Biochemist: Which surface does this nanobody cover on its target, the bacterial large ribosomal subunit protein uL18?

The target is: MATARDRKRKKIRAKISGTSTRPRLSVFKSNTAIYAQLIDDEKASTLVSASGSDAGKVGQEIAKKAIAKKINKIVFDRGGYIYTGKILALAEGARKAGLKF

The starting binder is: QVQLQESGGGLVQAGGSLRLSCAASERTSGDVIVGWFRQAPGREREFLAQIEWSSGNTYYAESVKDRTTISRDNAKNTVYLEMNNLNADDTGIYFCAALVLSSGPRSTFKLYWGQGTQVTVSS

Predicted complex (target, then binder):
Amino acid sequence: MATARDRKRKKIRAKISGTSTRPRLSVFKSNTAIYAQLIDDEKASTLVSASGSDAGKVGQEIAKKAIAKKINKIVFDRGGYIYTGKILALAEGARKAGLKF
Amino acid sequence: QVQLQESGGGLVQAGGSLRLSCAASERTSGDVIVGWFRQAPGREREFLAQIEWSSGNTYYAESVKDRTTISRDNAKNTVYLEMNNLNADDTGIYFCAALVLSSGPRSTFKLYWGQGTQVTVSS
């Protein structure tokens, strides 16, 4: 049985679509870590990922991995959850490391 | 299009306090994360604090959390940064930033910046 979170994530993805050249940034927080992924929705694949407890470092790490794959532009997927933590720090970390938005 | 206007900068005595304001020109249709950064001469911008507009939830950089408060006033569409016990290292240009979290079919990742306001801490 799909969870409410799974159904909500499907609805969000129908409105936002990442590509290999402009992938979708998905950010998710658990009790222990912040997870970031760049997703190519056309190929249904995760291009790069990063996680950790420090949002700024996660942003920098995901951006460095993206740039290594020649990805410098993204679209944002805030997910179906209210992410109330450190999203601005993550976003600035990614921007400082070279992602454009 | 969102425009951010900082105010409240200027000359402050060491050991004193500042209260900066960031007024937005328009309400956005979606949720917004508003925050503050600063840039000392010759350095990169440093994150200070953020607040989520819809919930009021806050997050602070470790280096300033013990003397810094971020807050909002919904009626004035304004976010405030208060910082106490200032010293010379707090001198710099303070920037307001907004990360707009649109929920529409054209959701985009947009980070808006204000022009900045100078804070100078004298001894």

Structural biologist: It covers a helix running from target I87 to K96 and neighbouring loops bearing F76 and F101, a hydrophobic patch edged with charges. Numbering is sequential along each chain, with no antibody scheme. Every structure and binding effect here is a prediction, presumably a reasonable guess, but nothing is measured.

Biochemist: The first round pairs D31L in CDR1 with L111A in CDR3. D31 grazes target R78, and L111 rests on target F101. Is the target held more firmly?

Structural biologist: No, less firmly, by prediction. No reliable pose emerges. Alanine may leave a hydrophobic gap, but either substitution could be responsible.

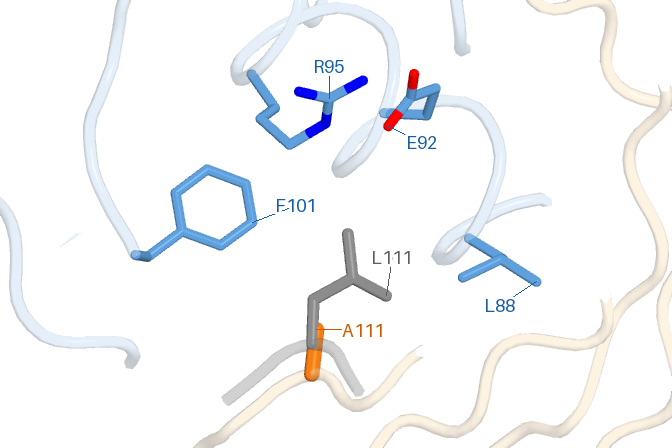
L111A overlaid on the earlier pose near target L88, E92, R95 and F101, with the old side chain gray, the new orange and target residues blue. Dashes in these pictures mark polar contacts in a single prediction; a bond that most other predictions lack is treated as absent in the text.

Biochemist: Explain briefly how L111S alone, at that same contact with target F101, changes binding.

Structural biologist: It erodes predicted binding, and the placement becomes uncertain. Small, polar serine probably cannot cover the aromatic ring as leucine does.

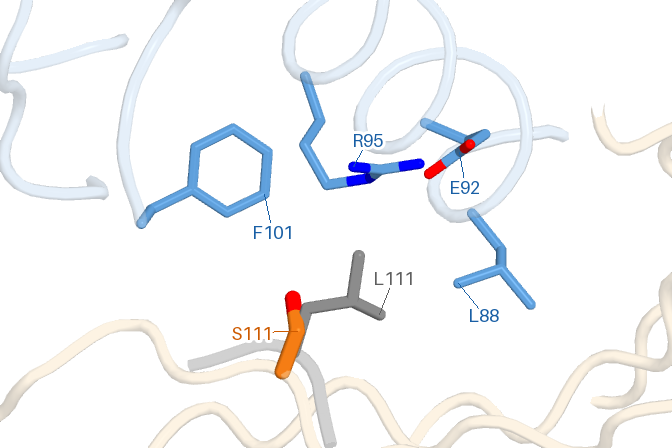
L111S on the earlier pose, near target L88, E92, R95 and F101.

Biochemist: G35 in CDR1 brushes target L88, and L99 in CDR3 lies against target I87. Are G35V and L99I bad news?

Structural biologist: Yes, bad news for predicted binding, with no dependable pose. Both introduce branching next to the backbone, which may crowd the target's helix.

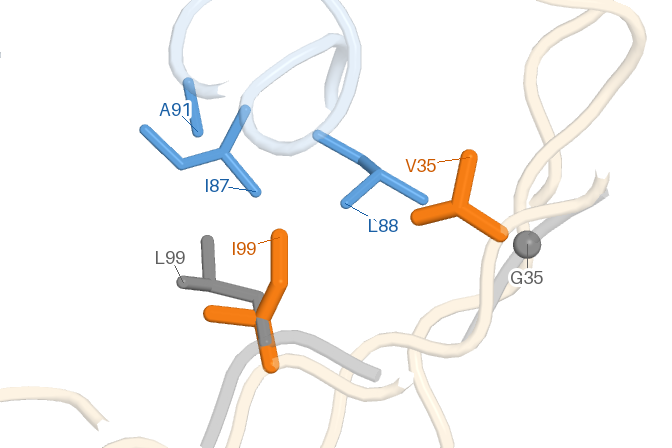
G35V and L99I on the earlier pose, near target I87, L88 and A91.

Biochemist: Binder D31 grazes target R78, while Q50 in CDR2 hydrogen-bonds to the backbone of target G85 and L88. True or false: D31W with Q50I strengthens binding.

Structural biologist: False; predicted binding weakens and the docking is unclear. Isoleucine's side chain cannot make those hydrogen bonds, though the bulky tryptophan may also contribute.

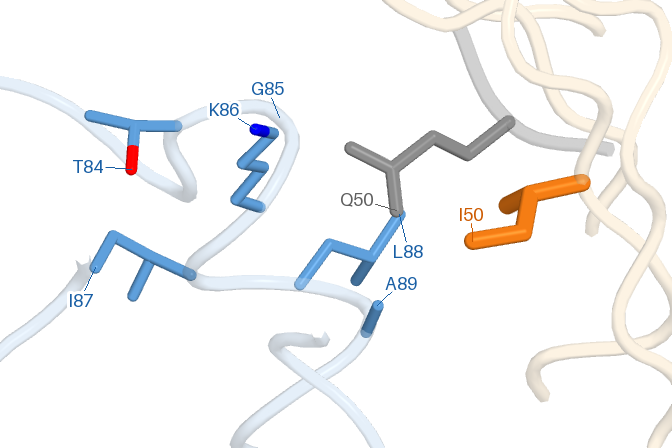
Q50I beside target T84 through A89.

Biochemist: Take Q50E, Y59M, S107F and L111G. Besides Q50's hydrogen bonds, the old residues supply Y59 against target K86, S107 against target I16 and L111 against target F101. Does this variant bind more tightly?

Structural biologist: No; modelled binding is weaker, without a settled pose. Glutamate lacks glutamine's hydrogen-bond donor and glycine removes packing, but the blame cannot be divided.

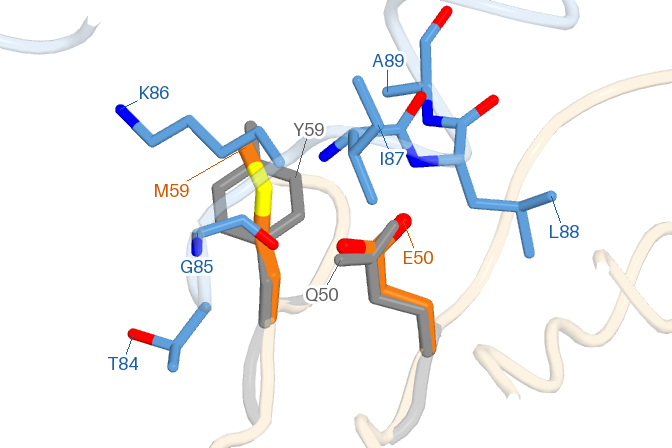
Q50E and Y59M on the earlier pose, beside target T84 through A89.

Biochemist: Binder G35 brushes target L88, E52 skims target I82 and Y83, L101 meets target R78, and F109 nestles among target I74, F76 and F101. Does combining G35S, E52D, L101I and F109G improve binding?

Structural biologist: No, it makes predicted binding worse, and no convincing complex forms. Stripping position 109 of its side chain is one plausible cause.

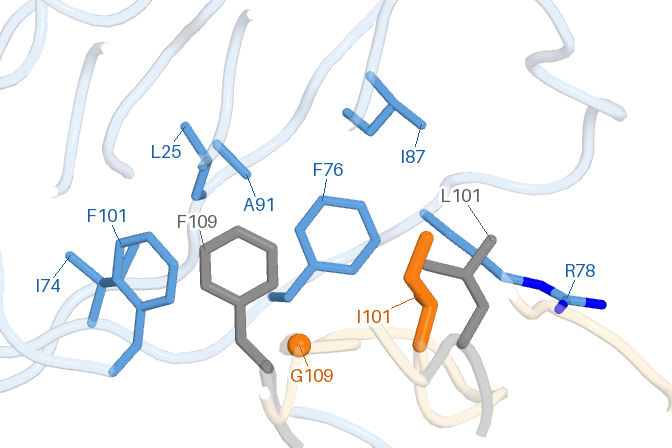
F109G and L101I on the earlier pose, near target I74, F76, R78 and F101.

Biochemist: Next come G30S, E52Q, F109M and L111Y. G30 has no lasting contact, E52 skims target I82 and Y83, and F109 and L111 share target F101. Is the hold firmer?

Structural biologist: No, it is predicted to be looser, with the pose unresolved. Reshaping both CDR3 residues may spoil their fit, though none of the substitutions is isolated.

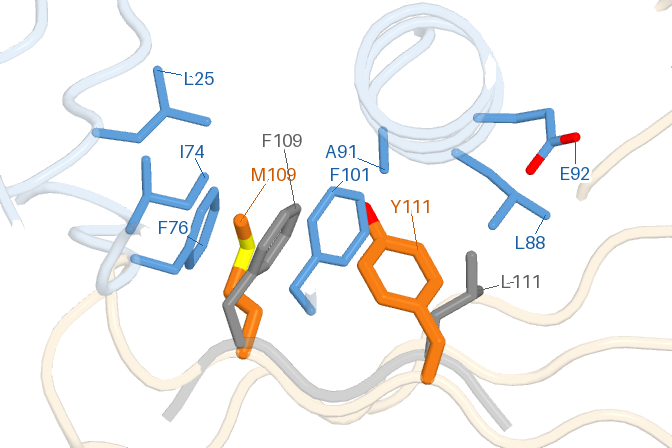
F109M and L111Y on the earlier pose, near target F76, L88, E92 and F101.

Biochemist: The starting binder is still the best design so far. How does E52Q alone, at CDR2's light contact with target I82 and Y83, change binding?

Structural biologist: It boosts predicted binding and is carried forward. Q52 only grazes target Y83, but binder Q50 gains a hydrogen bond to target I87's backbone, and binder L99 reaches target F101. Removing the charge may let the neighbours settle; Q52's own contacts don't explain the gain.

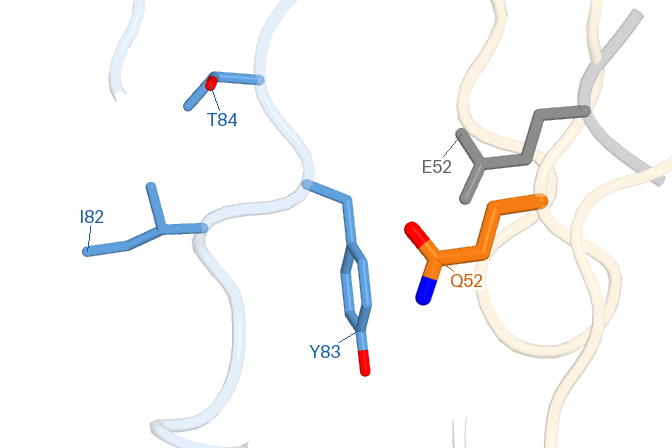
E52Q beside target I82, Y83 and T84.

Biochemist: On that new design, is G35S alone bad news, where the glycine brushes target L88?

Structural biologist: Yes, binding is predicted to suffer, and the pose becomes doubtful. Since even serine does this, I infer there is little room for a side chain.

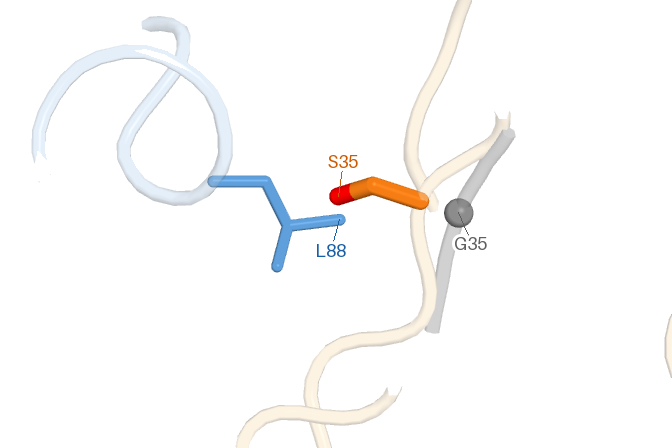
G35S on the earlier pose, beside target L88.

Biochemist: In CDR3, L101 now touches target Y83, and L111 touches target E92. True or false: L101F with L111F strengthens binding.

Structural biologist: True, predicted binding improves greatly, and both are kept. Binder F101 meets target F76 and Y83, while F111 spreads across target L88, A91, E92, R95 and F101. Binder Y60 gains a backbone hydrogen bond to target K86, although binder I33 and F37 lose some packing. The broad rings probably fill the surface better.

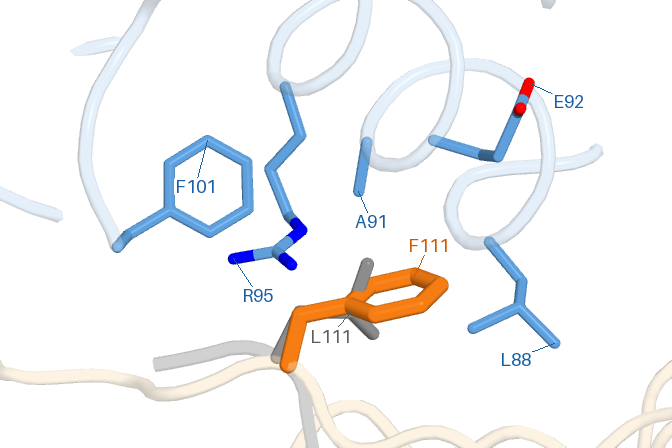
L111F among target L88, A91, E92, R95 and F101.

Biochemist: F111L reverses just the substitution lying between the target's helix and its F101. Does that bind more tightly than the best design so far?

Structural biologist: No; computed binding is far weaker. Leucine retains target E92, R95 and F101 but loses L88 and A91, and new contacts from binder S107 and K110 don't compensate. This isolates F111's value, which probably lies in bridging helix and loop.

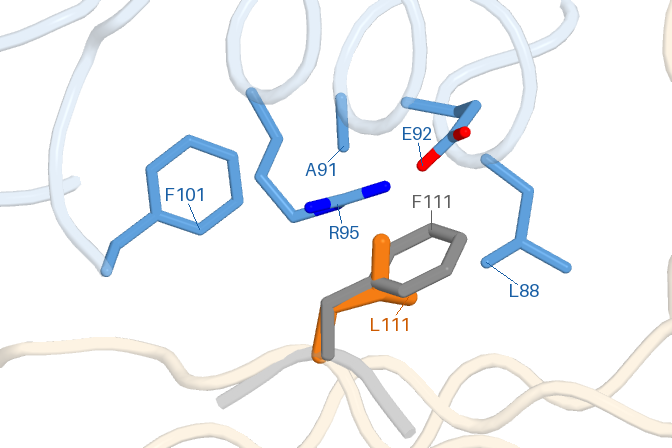
F111L among target L88, A91, E92, R95 and F101.

Biochemist: Binder P105 grazes target R78, R106 has no stable partner, F109 covers target I74, F76 and F101, and F111 makes that bridge. Do P105R, R106S, F109M and F111Y improve binding?

Structural biologist: No, they make predicted binding much worse. Y111 hydrogen-bonds to target E92 but loses target L88, A91 and F101. M109 loses target I74, S106 barely makes contact, and R105 approaches the like charge of target K15. Lost packing and repulsion plausibly outweigh the new contacts.

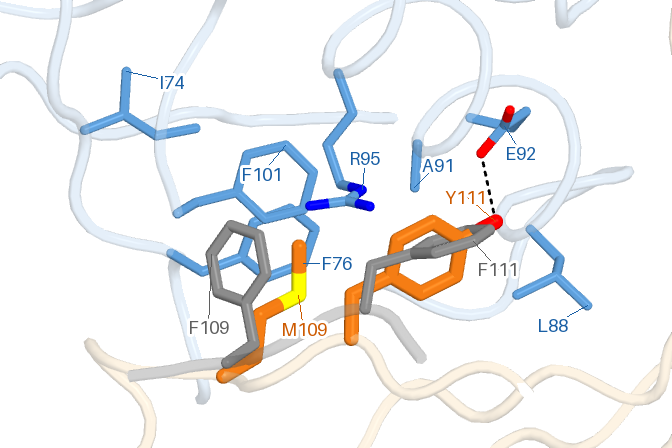
F111Y and F109M near target I74, F76, L88, E92 and F101.

Biochemist: Consider Q52M, A97S, F101L and P105W. Binder Q52 skims target Y81 and Y83, A97 touches target L88, F101 lies on target F76 and Y83, and P105 grazes target R78. Is the target held more firmly?

Structural biologist: No, far less firmly in the prediction, which offers no trustworthy pose. Losing an aromatic ring or putting a hydroxyl against target L88 could each hurt.

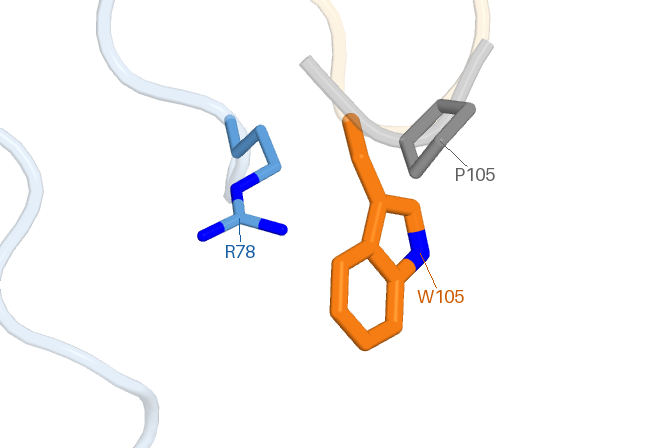
P105W on the earlier pose, beside target R78.

Biochemist: Binder L99 sits against target A91 and F101. What does L99R do to binding?

Structural biologist: It sharply erodes predicted binding. The binder adopts another pose, with R99 against target F28 and salt-bridged to target D77. The original hydrophobic site probably cannot accommodate a charge, and a salt bridge elsewhere is no replacement.

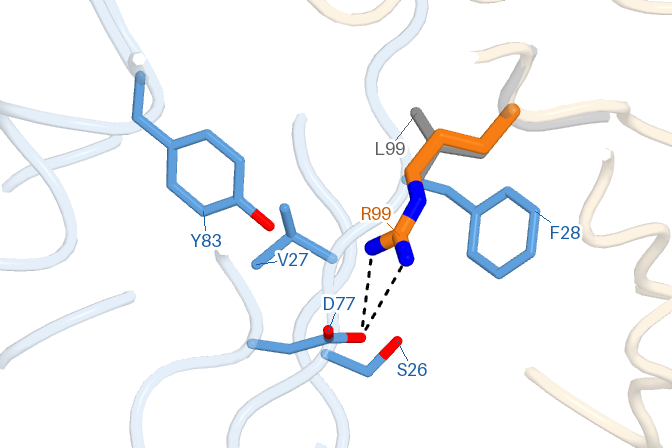
L99R near target F28, D77 and Y83, with the old binder laid onto the new pose.

Biochemist: Binder D31, R106 and T108 lack steady contacts, while F109 covers target I74, F76 and F101. Are D31G, R106P, T108D and F109P bad news?

Structural biologist: No, they are good news for predicted binding, and all carry forward. G31 forms a backbone-to-backbone hydrogen bond with target G79, as binder S107 does with target F76. P106 rests on target V75, D108 salt-bridges to target R22, and P109 keeps target F76 and F101. The prolines may stiffen CDR3 in a suitable shape, but the credit belongs to the set.

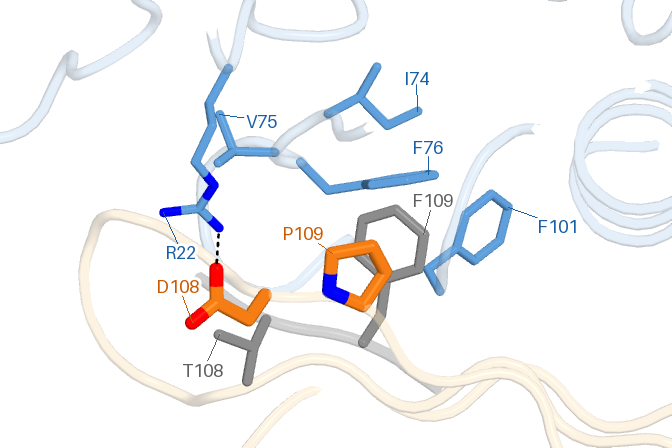
F109P and T108D near target R22, I74, V75, F76 and F101.

Biochemist: Binder Y59 lies along target K29 and T84 to K86, hydrogen-bonding to G85's backbone. P105 touches target K15, P106 touches target V75, and F111 bridges helix and loop. True or false: Y59W, P105K, P106R and F111Y strengthen binding.

Structural biologist: False; predicted binding gets far weaker, with no clear placement. Exchanging prolines for positive residues may loosen CDR3 and repel target K15 and R22, though the aromatic swaps could matter too.

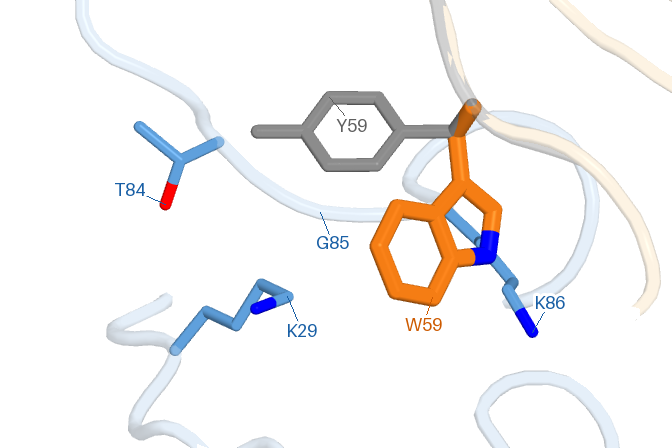
Y59W on the earlier pose, near target K29, T84, G85 and K86.

Biochemist: Binder G31 bonds to target G79's backbone, and G35 brushes target L88. Does the G31Y, G35M variant bind more tightly?

Structural biologist: No; binding is expected to be much weaker, and no credible pose appears. Bulk probably obstructs these close approaches, consistent with every earlier replacement of G35.

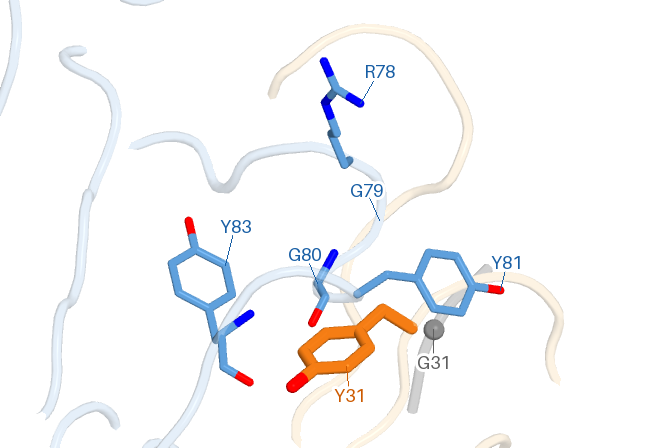
G31Y on the earlier pose, near target R78, G79, G80, Y81 and Y83.

Biochemist: Binder L99 contacts target F76, A91 and F101, P106 touches target V75, D108 pairs with target R22, and K110 grazes target F101. Do L99Y, P106K, D108N and K110R improve binding?

Structural biologist: No, they make modelled binding far worse and leave the pose undetermined. Asparagine forfeits the charge needed for the salt bridge, and tyrosine may overfill leucine's site, but neither is tested alone.

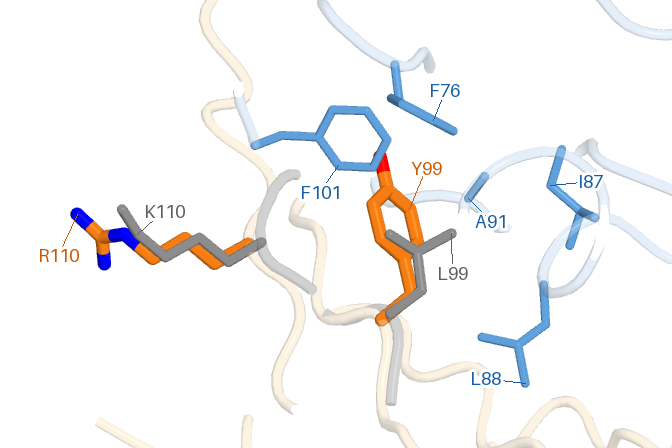
L99Y and K110R on the earlier pose, near target F76, I87, L88, A91 and F101.

Biochemist: Neither N57 in CDR2 nor S103 in CDR3 has a persistent contact. Do N57R and S103A leave the target bound more firmly?

Structural biologist: No, about as firmly, by prediction, so they aren't kept. R57 just reaches target T84, A103 remains free, and binder I33 loses its packing on target I87. Both positions seem peripheral.

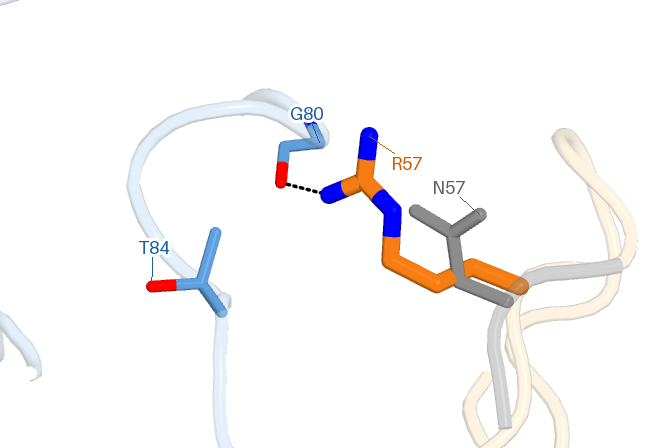
N57R near target G80 and T84.

Biochemist: Which design is best overall, and what does this target want?

Structural biologist: The one carrying D31G, E52Q, L101F, R106P, T108D, F109P and L111F. Its modelled interface is confident, and its predicted binding is far better than the starting binder's.

Its sequence is: QVQLQESGGGLVQAGGSLRLSCAASERTSGGVIVGWFRQAPGREREFLAQIQWSSGNTYYAESVKDRTTISRDNAKNTVYLEMNNLNADDTGIYFCAALVFSSGPPSDPKFYWGQGTQVTVSS

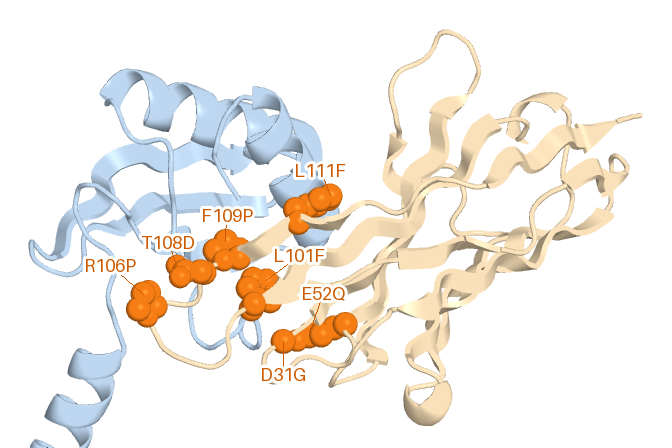
The whole final complex, with the target pale blue, the binder pale orange and side chains that differ from the start as orange spheres.

Structural biologist: The predictions favor nonpolar coverage of target F76, L88, A91 and F101. The clearest case is phenylalanine at binder 111, supported by leucine at 99 and framework F37 and F47. Phenylalanine at binder 101 and prolines at 106 and 109 belong to favored combinations, though their separate worth is unknown.

Around that core, they favor hydrogen bonds from binder Q50 and Y59 to the target's backbone around G85, neutral glutamine at 52, and glycines at 31 and 35 for close approach. Binder D108 and E44 supply acidic partners for target R22 and K96.

They argue against a side chain at binder 35, a charge at 99 and anything smaller than phenylalanine at 111. More tentatively, since these only appear in combinations, avoid tyrosine at 111, replacing Q50, and positive residues at 105 and 106, near the target's own positive charges.